The binder covered a surface of mixed character on 1-(5-phosphoribosyl)-5-[(5-phosphoribosylamino)methylideneamino] imidazole-4-carboxamide isomerase from Clostridium botulinum, an enzyme of histidine biosynthesis. Helices, strands and loops all contributed to this surface, setting hydrophobic side chains among charged ones.

Target sequence: MIILPAIDLKEGKCVRLYQGDFKASKVVAEDPIEVALKFKENGAEYIHIVDLDGALTGQIKNLSIISSIIKTINIPVELGGGIRNLNTIDMLIDAGIERVILGTAALNNRGLVEKAVKKYDKKIAIGIDAKNEKVAINGWLNISSTNYIDFAKEMEKIGIRNIIFTDISKDGTLKGPNLNQLKKLNESVSCNIIASGGIKDIEDLKVIKEMDIYGAIVGKAIYSGNIDLNEAIKIINKESSR

Starting minibinder, 67 residues: LSDRYAPLFSQDELIRALRARKQEFEARGGDPEALRGIARIDQLIAALEPKDTEENSKQAWRFLVQN

Structure prediction before any mutation:
Amino acid sequence: MIILPAIDLKEGKCVRLYQGDFKASKVVAEDPIEVALKFKENGAEYIHIVDLDGALTGQIKNLSIISSIIKTINIPVELGGGIRNLNTIDMLIDAGIERVILGTAALNNRGLVEKAVKKYDKKIAIGIDAKNEKVAINGWLNISSTNYIDFAKEMEKIGIRNIIFTDISKDGTLKGPNLNQLKKLNESVSCNIIASGGIKDIEDLKVIKEMDIYGAIVGKAIYSGNIDLNEAIKIINKESSR
Amino acid sequence: LSDRYAPLFSQDELIRALRARKQEFEARGGDPEALRGIARIDQLIAALEPKDTEENSKQAWRFLVQN
């Protein structure tokens, strides 16, 4: 199983919220190059990046720092946030992004998804953000609220090979992942499933691995110290080699 | 992207992004989806300007991510 530590980019920095109430929360900002290097030193083989400025504006931001990360760490990087057209996908692939992640806004454009997969095949991934087993994706099934399994099957038919699944009720928490939803999804399609949201400790990673899940994105649990990334990768890869 | 990212953005950042997205919808002419987007953006800005609340910031962020 691949463990993907996450970097959230805002204004060229690796950002996260320090504990607190709304408006009382402190923003912690770090050098994303130093963070990425630390992840590589801890044995990471893939990095998950979110362009939060891109997500806010609907236009790719942070391309300069993303390019610097890629050149510095020389390990695969996947990127999401604000990717809404083929020209942006072309630019990101040319910059050395290994996997471009299409989110809700892009997924509402069926023609874009079909063209992107035809051109770039396995380098196009989708993010499925679900709440109560539903996704808010239009233009595919003529339904404003679609079951996540049915949507994943439509994406498989198009040629999507990698799906990032987030239960949005668990994202940014340490309450554990939605194992039942992950299992059902992984059993329903042949795509590689990458788990996201709620992963709290190495035991969660072991359970996800036992389910034959392809990968797991880990954010809050690394930054809070609930997961030592070096130890998690050693344990998971050791079991993988056996 | 989940609502957990909304607190990373100030009220001013959210309103600026909403106004820019409103201009994108206005450039599409009068199609029904664009008109619904404009109406929703106006509601979100009106809710944010007098007082920034966690729920209003989350709704603005969610709209921007989904559109």
């Amino acid at each position: 199983m691949i463990i993907l530590p996450a970097i959230d980019l805002k204004e060229g920095k690796c950002v996260r919220l320090y504990q607190g109430d709304f408006k009382a929360s402190k923003v912690v900002a770090e050098d994303p190059i130093e963070v990425a290097l630390k992840f590589k030193e801890n044995g990471a083989e893939y990095i998950h990046i979110v362009d939060l400025d891109g997500a806010l504006t609907g236009q790719i931001k942070n391309l300069s720092i993303i390019s610097s990360i890629i050149k510095t760490i020389n390990i695969p990087v996947e990127l999401g946030g604000g990717i809404r057209n083929l020209n942006t996908i072309d630019m990101l692939i040319d910059a050395g992004i290994e996997r471009v992640i299409l989110g809700t806004a892009a997924l509402n454009n069926r023609g874009l998804v079909e063209k992107a997969v035809k051109k770039y095949d396995k380098k196009i991934a989708i993010g499925i953000d679900a709440k109560n087993e539903k996704v808010a994706i239009n233009g595919w099934l003529n339904i404003s609220s679609t079951n996540y399994i049915d949507f994943a099957k439509e994406m498989e038919k198009i040629g999507i090979r990698n799906i990032i699944f987030t239960d949005i009720s668990k994202d940014g928490t340490l309450k554990g992942p939605n194992l039942n939803q992950l299992k059902k999804l992984n059993e329903s399609v042949s795509c590689n499933i990458i788990a996201s949201g709620g992963i709290k400790d190495i035991e969660d990673l072991k359970v996800i691995k036992e389910m034959d899940i392809y990968g797991a994105i880990v954010g809050k649990a690394i930054y809070s110290g609930n997961i030592d990334l070096n130890e998690a990768i050693k344990i998971i890869n050791k079991e993988s080699s056996r | 992207l989940s609502d957990r990212y909304a607190p990373l953005f100030s009220q001013d950042e959210l309103i600026r992004a909403l106004r820019a997205r409103k201009q994108e919808f206005e450039a599409r002419g009068g199609d029904p989806e664009a008109l619904r987007g404009i109406a929703r953006i106006d509601q979100l800005i009106a809710a944010l300007e007098p007082k920034d609340t966690e729920e209003n910031s989350k709704q603005a962020w969610r709209f921007l991510v989904q559109n």

On the target, V15, L17, F22, V27, V50, L52, A55 and L56 supplied much of the nonpolar surface, while D8, K10, E11, R84, D129 and D171 supplied charges. The binder met them with its N-terminal residues and its first, second and fourth helices. Each variant was made from the current lead and compared with it. All structures and binding effects here came from prediction, so they are presumably reasonable estimates, but none was measured.

## Variant 1: L8E

L8E ranked far worse than the starting design. In the binder's first helix, L8 had rested against target V15, L17 and V27, with its backbone hydrogen-bonded to K10. With glutamate there, the binder could not be placed reliably at all. The likely cause was the cost of burying a carboxylate among hydrophobic side chains.

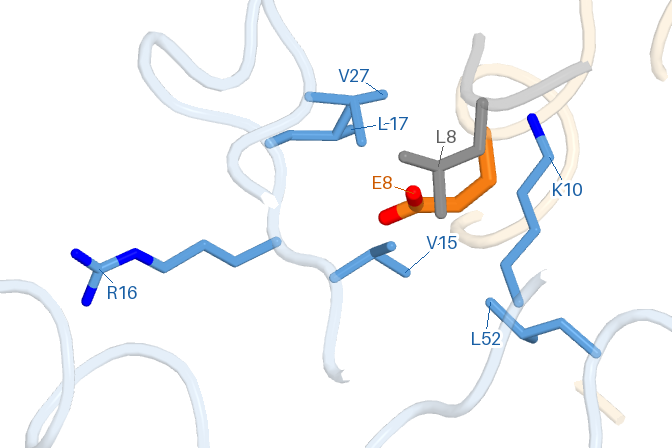
Binder L8E near target K10, V15, L17 and V27, with the old side chain in gray, the new one in orange and target residues in blue. Here and below, any dashes link polar atoms that lie close in one sampled model; the discussion ignores those that don't recur across predictions.

## Variant 2: E33D/T53S

The pair E33D/T53S ranked better and became the current lead. Binder position 33, in the third helix, had no lasting contact with the target as either acid. In a binder loop, T53 had only grazed target F22, and the smaller serine made no consistent contact. The contacts did not explain the gain, and neither replacement could be credited alone.

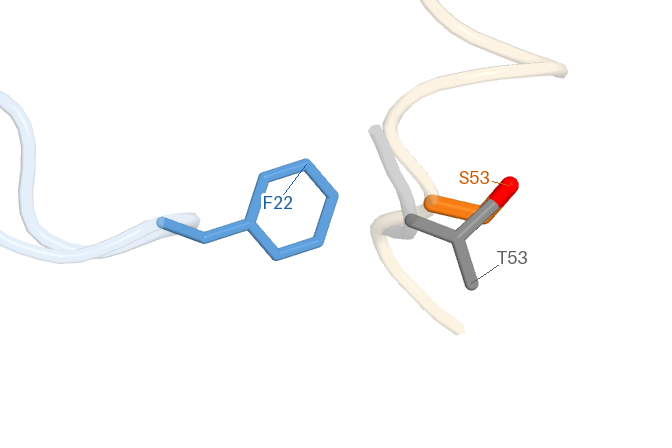
Binder T53S beside target F22.

## Variant 3: E24W/W61L

E24W/W61L was predicted to be severely damaging. Binder E24, in the second helix, had formed a salt bridge with target R84, and tryptophan offered no contact in exchange. In the fourth helix, binder W61 had covered target L52, A55 and L56, whereas leucine only just reached L56. Binder L1 also lost its contacts with target V50 and D129. Uncovering the hydrophobic patch was a plausible cause, although the two replacements were not separated.

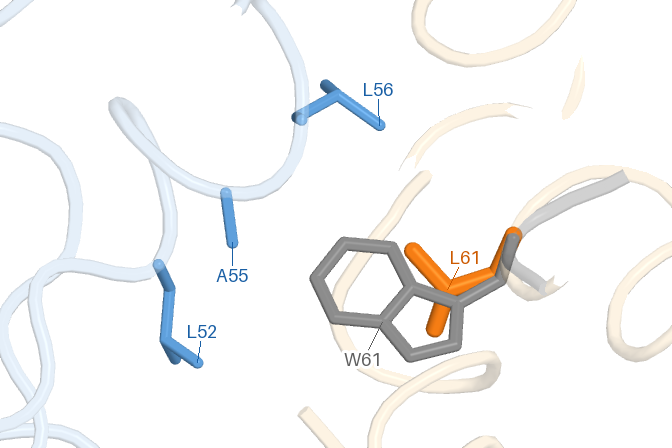
Binder W61L with target L52, A55 and L56.

## Variant 4: P50A

P50A was predicted to be advantageous and was carried forward. Neither residue at this position in the binder's third helix made steady contact with the target. Elsewhere, binder D52 gained a salt bridge with target K23 and the backbone of binder L64 gained a hydrogen bond to target R84, while the bridge from binder E24 to R84 disappeared. Alanine suits a helix better than proline does, so the benefit may have come indirectly through the binder's fold.

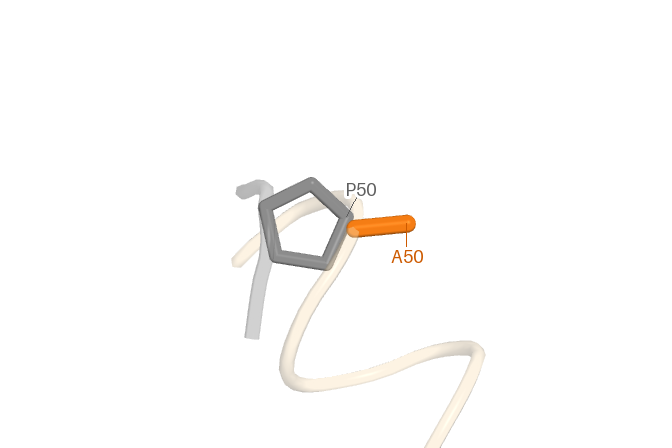
Binder P50A, with no target residue close enough to be drawn.

## Variant 5: L8I/S10Y

Combining L8I with S10Y gave a design that ranked far worse. Binder I8 kept the backbone hydrogen bond to target K10 and the contact with L17, but lay against K10 and V15 instead of V27. In the following binder loop, S10 had brushed target K23, and tyrosine found no stable partner. Isoleucine branches close to the backbone and may have fitted less well despite being hydrophobic, but the tyrosine could also have been responsible.

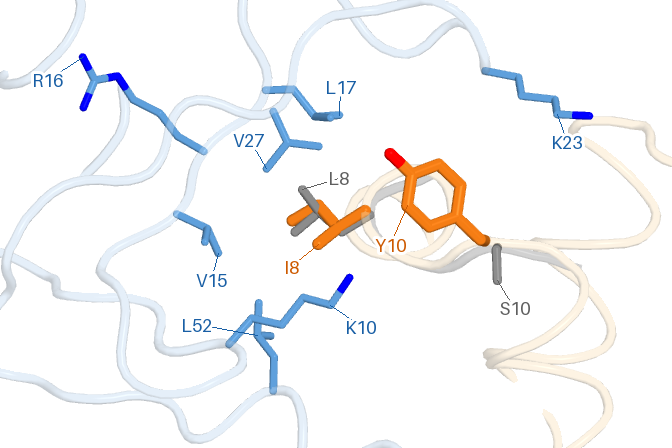
Binder L8I/S10Y with target K10, V15, L17, K23 and V27.

## Variant 6: R21S

R21S ranked worse. From the binder's second helix, R21 had hydrogen-bonded to the backbone of target L56 and T57, and serine was too short to reach them. Those bonds apparently outweighed any repulsion between this arginine and the nearby target R84.

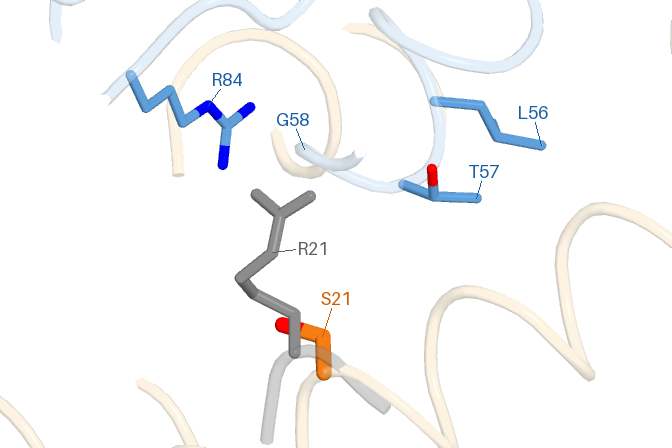
Binder R21S near target L56, T57 and R84.

## Variant 7: Y5L

The replacement Y5L was predicted to be damaging. Binder Y5, in the first helix, had lain against target D8 and L52 and hydrogen-bonded to D8. Leucine made only faint contact with either, and binder Q66 lost its contacts with target T104 and N108. Tyrosine probably suited this spot because it offered a ring to the nonpolar neighbour and a hydroxyl to the acid.

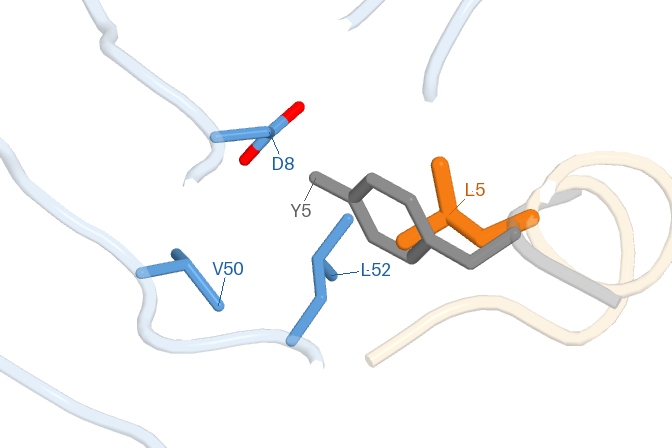
Binder Y5L with target D8, V50 and L52.

## Variant 8: S2P/F9M

With S2P/F9M, the design ranked worse. Proline at binder position 2 stayed against target D171 but gave up the hydrogen bond that serine had made. In the loop after the binder's first helix, M9 met the same target residues as F9 had: K10, L52 and L56. The missing bond was the more visible loss, although flexible methionine may also have filled its site less well than a rigid ring.

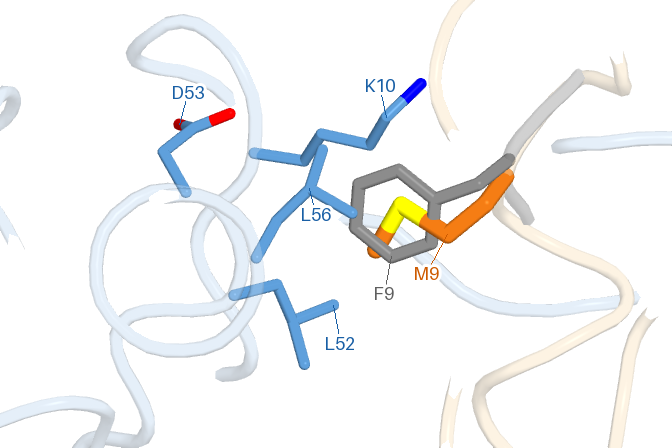
Binder F9M with target K10, L52, D53 and L56.

## Variant 9: S57Q

S57Q ranked below the current lead. The small serine in the binder's fourth helix had sat snugly against target F22, and glutamine hardly met that ring. Binder contacts with target K23, A55 and T104 were also lost, although the backbone of binder V65 gained a hydrogen bond to T104. The longer side chain may have nudged the helix out of place.

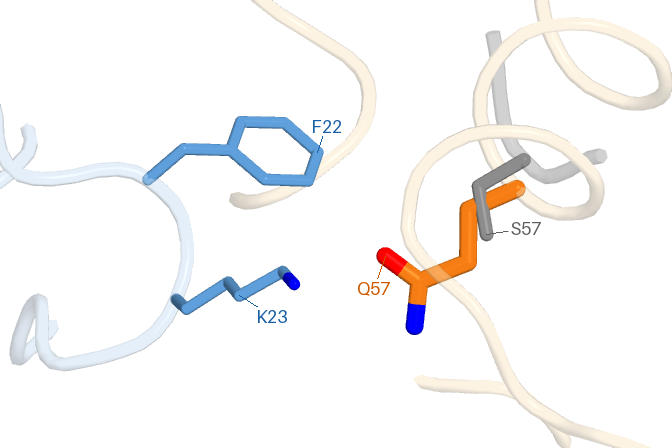
Binder S57Q beside target F22 and K23.

## Variant 10: L1R

L1R was predicted to be highly damaging. The binder's N-terminal leucine had nestled against target V50 and A55, with its backbone hydrogen-bonded to D129. Arginine held no contact, and the whole binder shifted: its S2 and R4 lost their bonds to target D171, and its Y5 moved onto target Y18, A24 and K26. L1 thus appeared to be a hydrophobic anchor whose site could not accommodate a long, charged side chain.

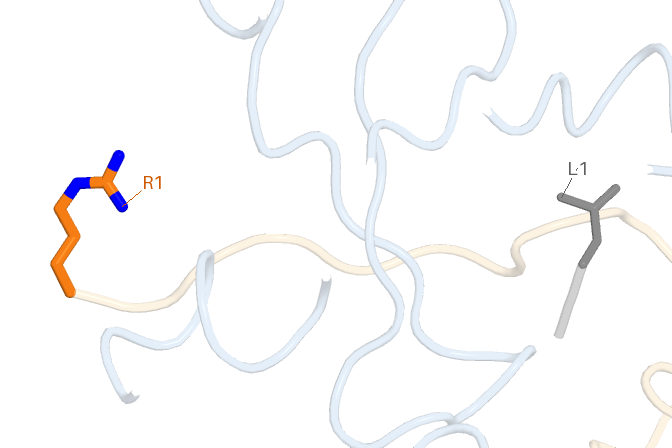
Binder L1R, with the old binder laid onto the new pose and no target residue near enough to be drawn.

## Variant 11: N67D

N67D ranked much worse. The backbone of the binder's last residue had hydrogen-bonded to target R84, whereas aspartate merely lay against that arginine and formed no salt bridge. Binder R21 also lost its bond to target T57, and binder Q66 left target T104. An acid beside an arginine might have seemed a good match, but the added charge appeared to unsettle the local arrangement. The contacts did not fully explain the size of the drop.

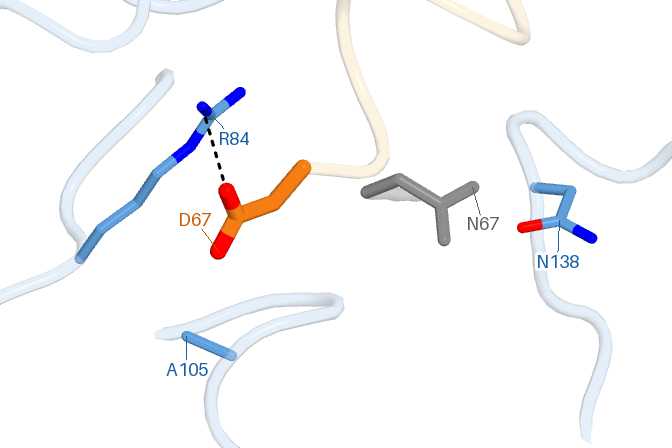
Binder N67D near target R84, A105 and N138.

## Variant 12: E13K/D52E

The double replacement E13K/D52E ranked far worse. In the binder's second helix, E13 had paired with target K10 while lying close to the like-charged E11. Lysine switched to a salt bridge with E11 and also touched target L56. At binder loop position 52, glutamate kept the bridge that aspartate had made to target K23. The result suggested that K10 was the more valuable partner for position 13, though the charge reversal was not tested alone.

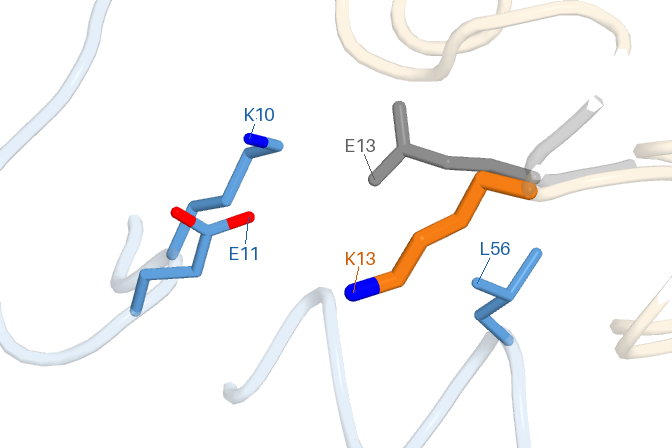
Binder E13K with target K10, E11 and L56.

## Variant 13: L14F/Q66T

L14F/Q66T ranked better and took over as the current lead. In the binder's second helix, L14 had scarcely reached target L56, and the larger phenylalanine settled against it. At the end of the fourth helix, binder T66 preserved both the contact with target T104 and the backbone hydrogen bond to N108. Fuller coverage of L56 was a reasonable explanation, but the threonine may have contributed too.

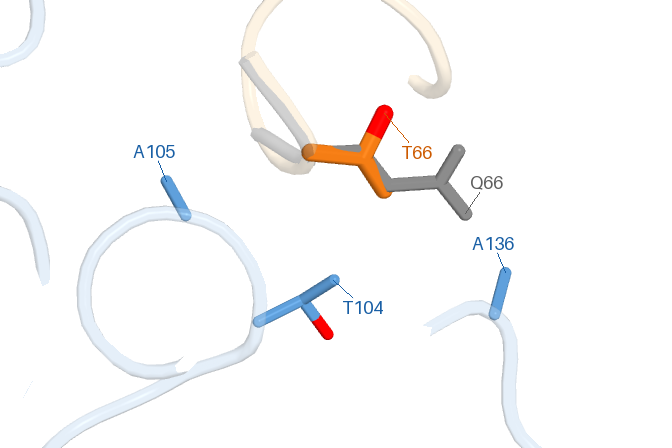
Binder Q66T near target T104, A105 and A136.

## Variant 14: F9R

F9R was predicted to be strongly damaging. Binder F9 had lain across target K10, L52 and L56. Arginine gained a salt bridge with target D53 and a hydrogen bond to the backbone of L52, but it gave up the nonpolar contact with L52 and placed a positive charge beside K10. Binder W61 also lost touch with target A55. The new polar bonds apparently could not compensate for removing the ring from this largely hydrophobic site.

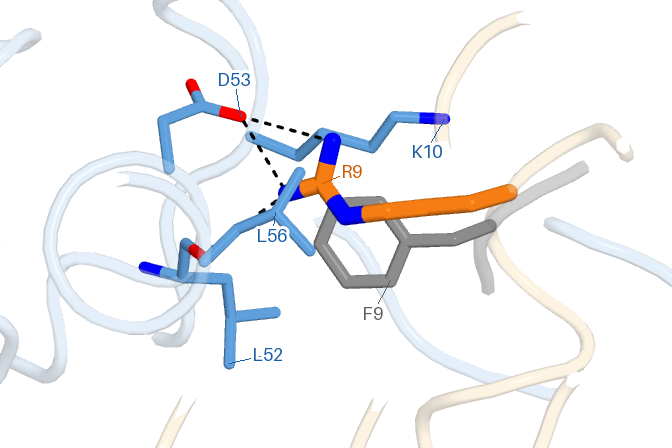
Binder F9R with target K10, L52, D53 and L56.

## Variant 15: L64P

L64P ranked far below the current lead. Binder L64 had leaned on target L56 from the fourth helix, and with proline no trustworthy binding pose emerged. Proline lacks the backbone NH needed for helical hydrogen bonding, so it probably distorted the helix as well as removing a hydrophobic contact.

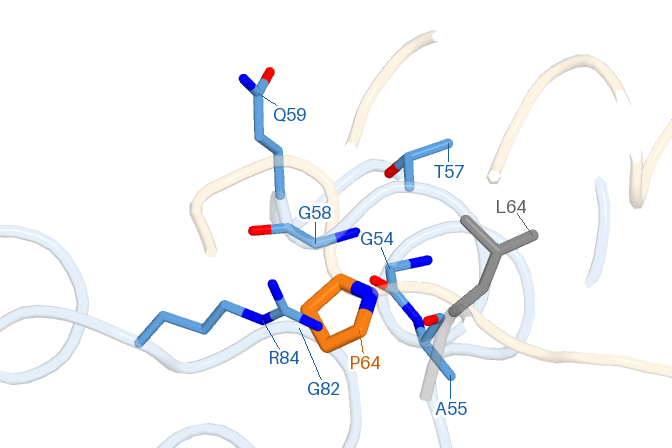
Binder L64P laid onto the earlier design's pose, near target A55, T57, G58 and R84.

## Variant 16: L8H/E54Y

Together, L8H/E54Y ranked worse. Binder H8 kept the backbone hydrogen bond to target K10 and the contacts with V15 and L17, but exchanged R16 and V27 for L52. In the fourth helix, binder Y54 lay against target F22 as glutamate had. The tyrosine's share was unknown, but every replacement of L8 had now appeared in a poorer variant, consistent with a site that preferred both the shape and the hydrophobicity of leucine.

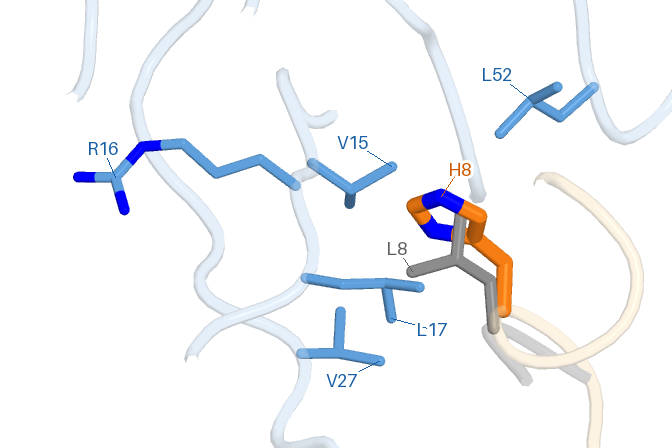
Binder L8H with target V15, R16, L17, V27 and L52.

## Variant 17: S2A

S2A was predicted to be damaging. Binder S2 had touched target I168 and hydrogen-bonded to D171, while alanine kept only a simple contact with D171. Since the replacement removed just a hydroxyl, it pointed to the value of that hydrogen bond, which S2P had also lost.

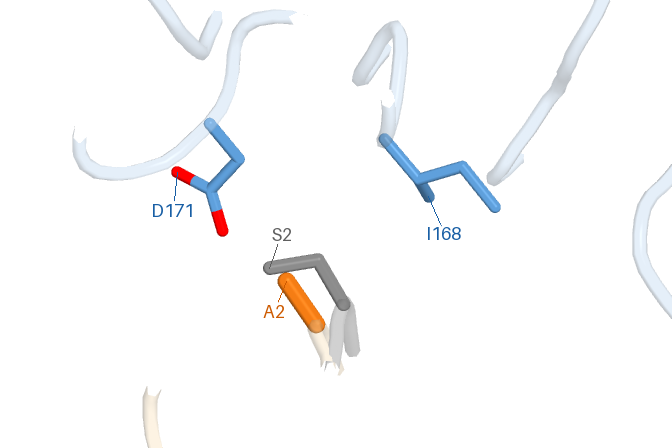
Binder S2A beside target I168 and D171.

## Variant 18: A17G/D52E

The variant A17G/D52E ranked worse. Binder A17 had placed its methyl group against target L56, and glycine left only a marginal contact. Binder position 52 had no persistent contact here as either aspartate or glutamate. Binder R40 and F63 gained contacts with target W140, while binder L8 lost V15. Glycine may have weakened both the coverage of L56 and the second helix, although D52E was never tested separately.

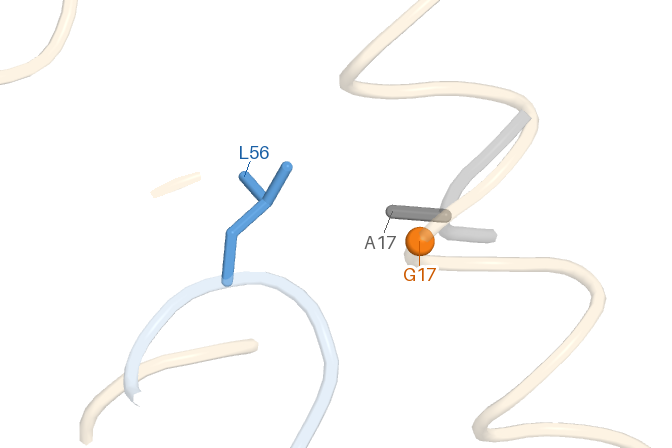
Binder A17G beside target L56.

## What the predictions favored

The best design overall was variant 13, which carried L14F, E33D, P50A, T53S and Q66T. It ranked far better than the starting design, and its interface was predicted with confidence.

Final sequence: LSDRYAPLFSQDEFIRALRARKQEFEARGGDPDALRGIARIDQLIAALEAKDSEENSKQAWRFLVTN

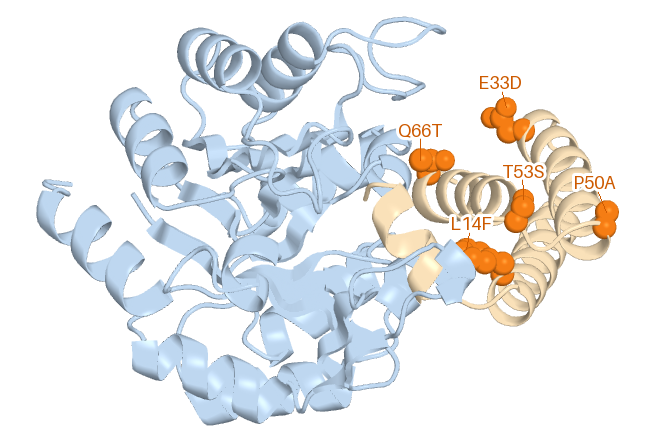
The whole final complex, with the target in pale blue, the binder in pale orange and the side chains that differ from the start as orange spheres.

The predictions favored hydrophobic binder residues at the core of the interface: L1 against target V50 and A55, L8 against V15, L17 and V27, and aromatic F9 against L52 and L56. Target L56 was further enclosed by binder F14, A17, W61 and L64, although the evidence for the first three came from paired replacements.

Around that core, they favored well-placed polar groups. Binder S2 offered a hydroxyl to target D171, Y5 offered another to D8, and R21 reached the backbone of L56 and T57. An acid at binder position 13, facing target K10, also appeared useful. Binder R4 paired with target D171 in the final design but was never varied. Serine was preferred to glutamine at binder position 57, and asparagine to aspartate at 67.

The predictions weighed against charges at binder positions 1, 8 and 9, proline in the fourth helix, and shorter side chains that no longer reached their partners. A new salt bridge was not enough to rescue a variant, whereas replacements away from the interface could help.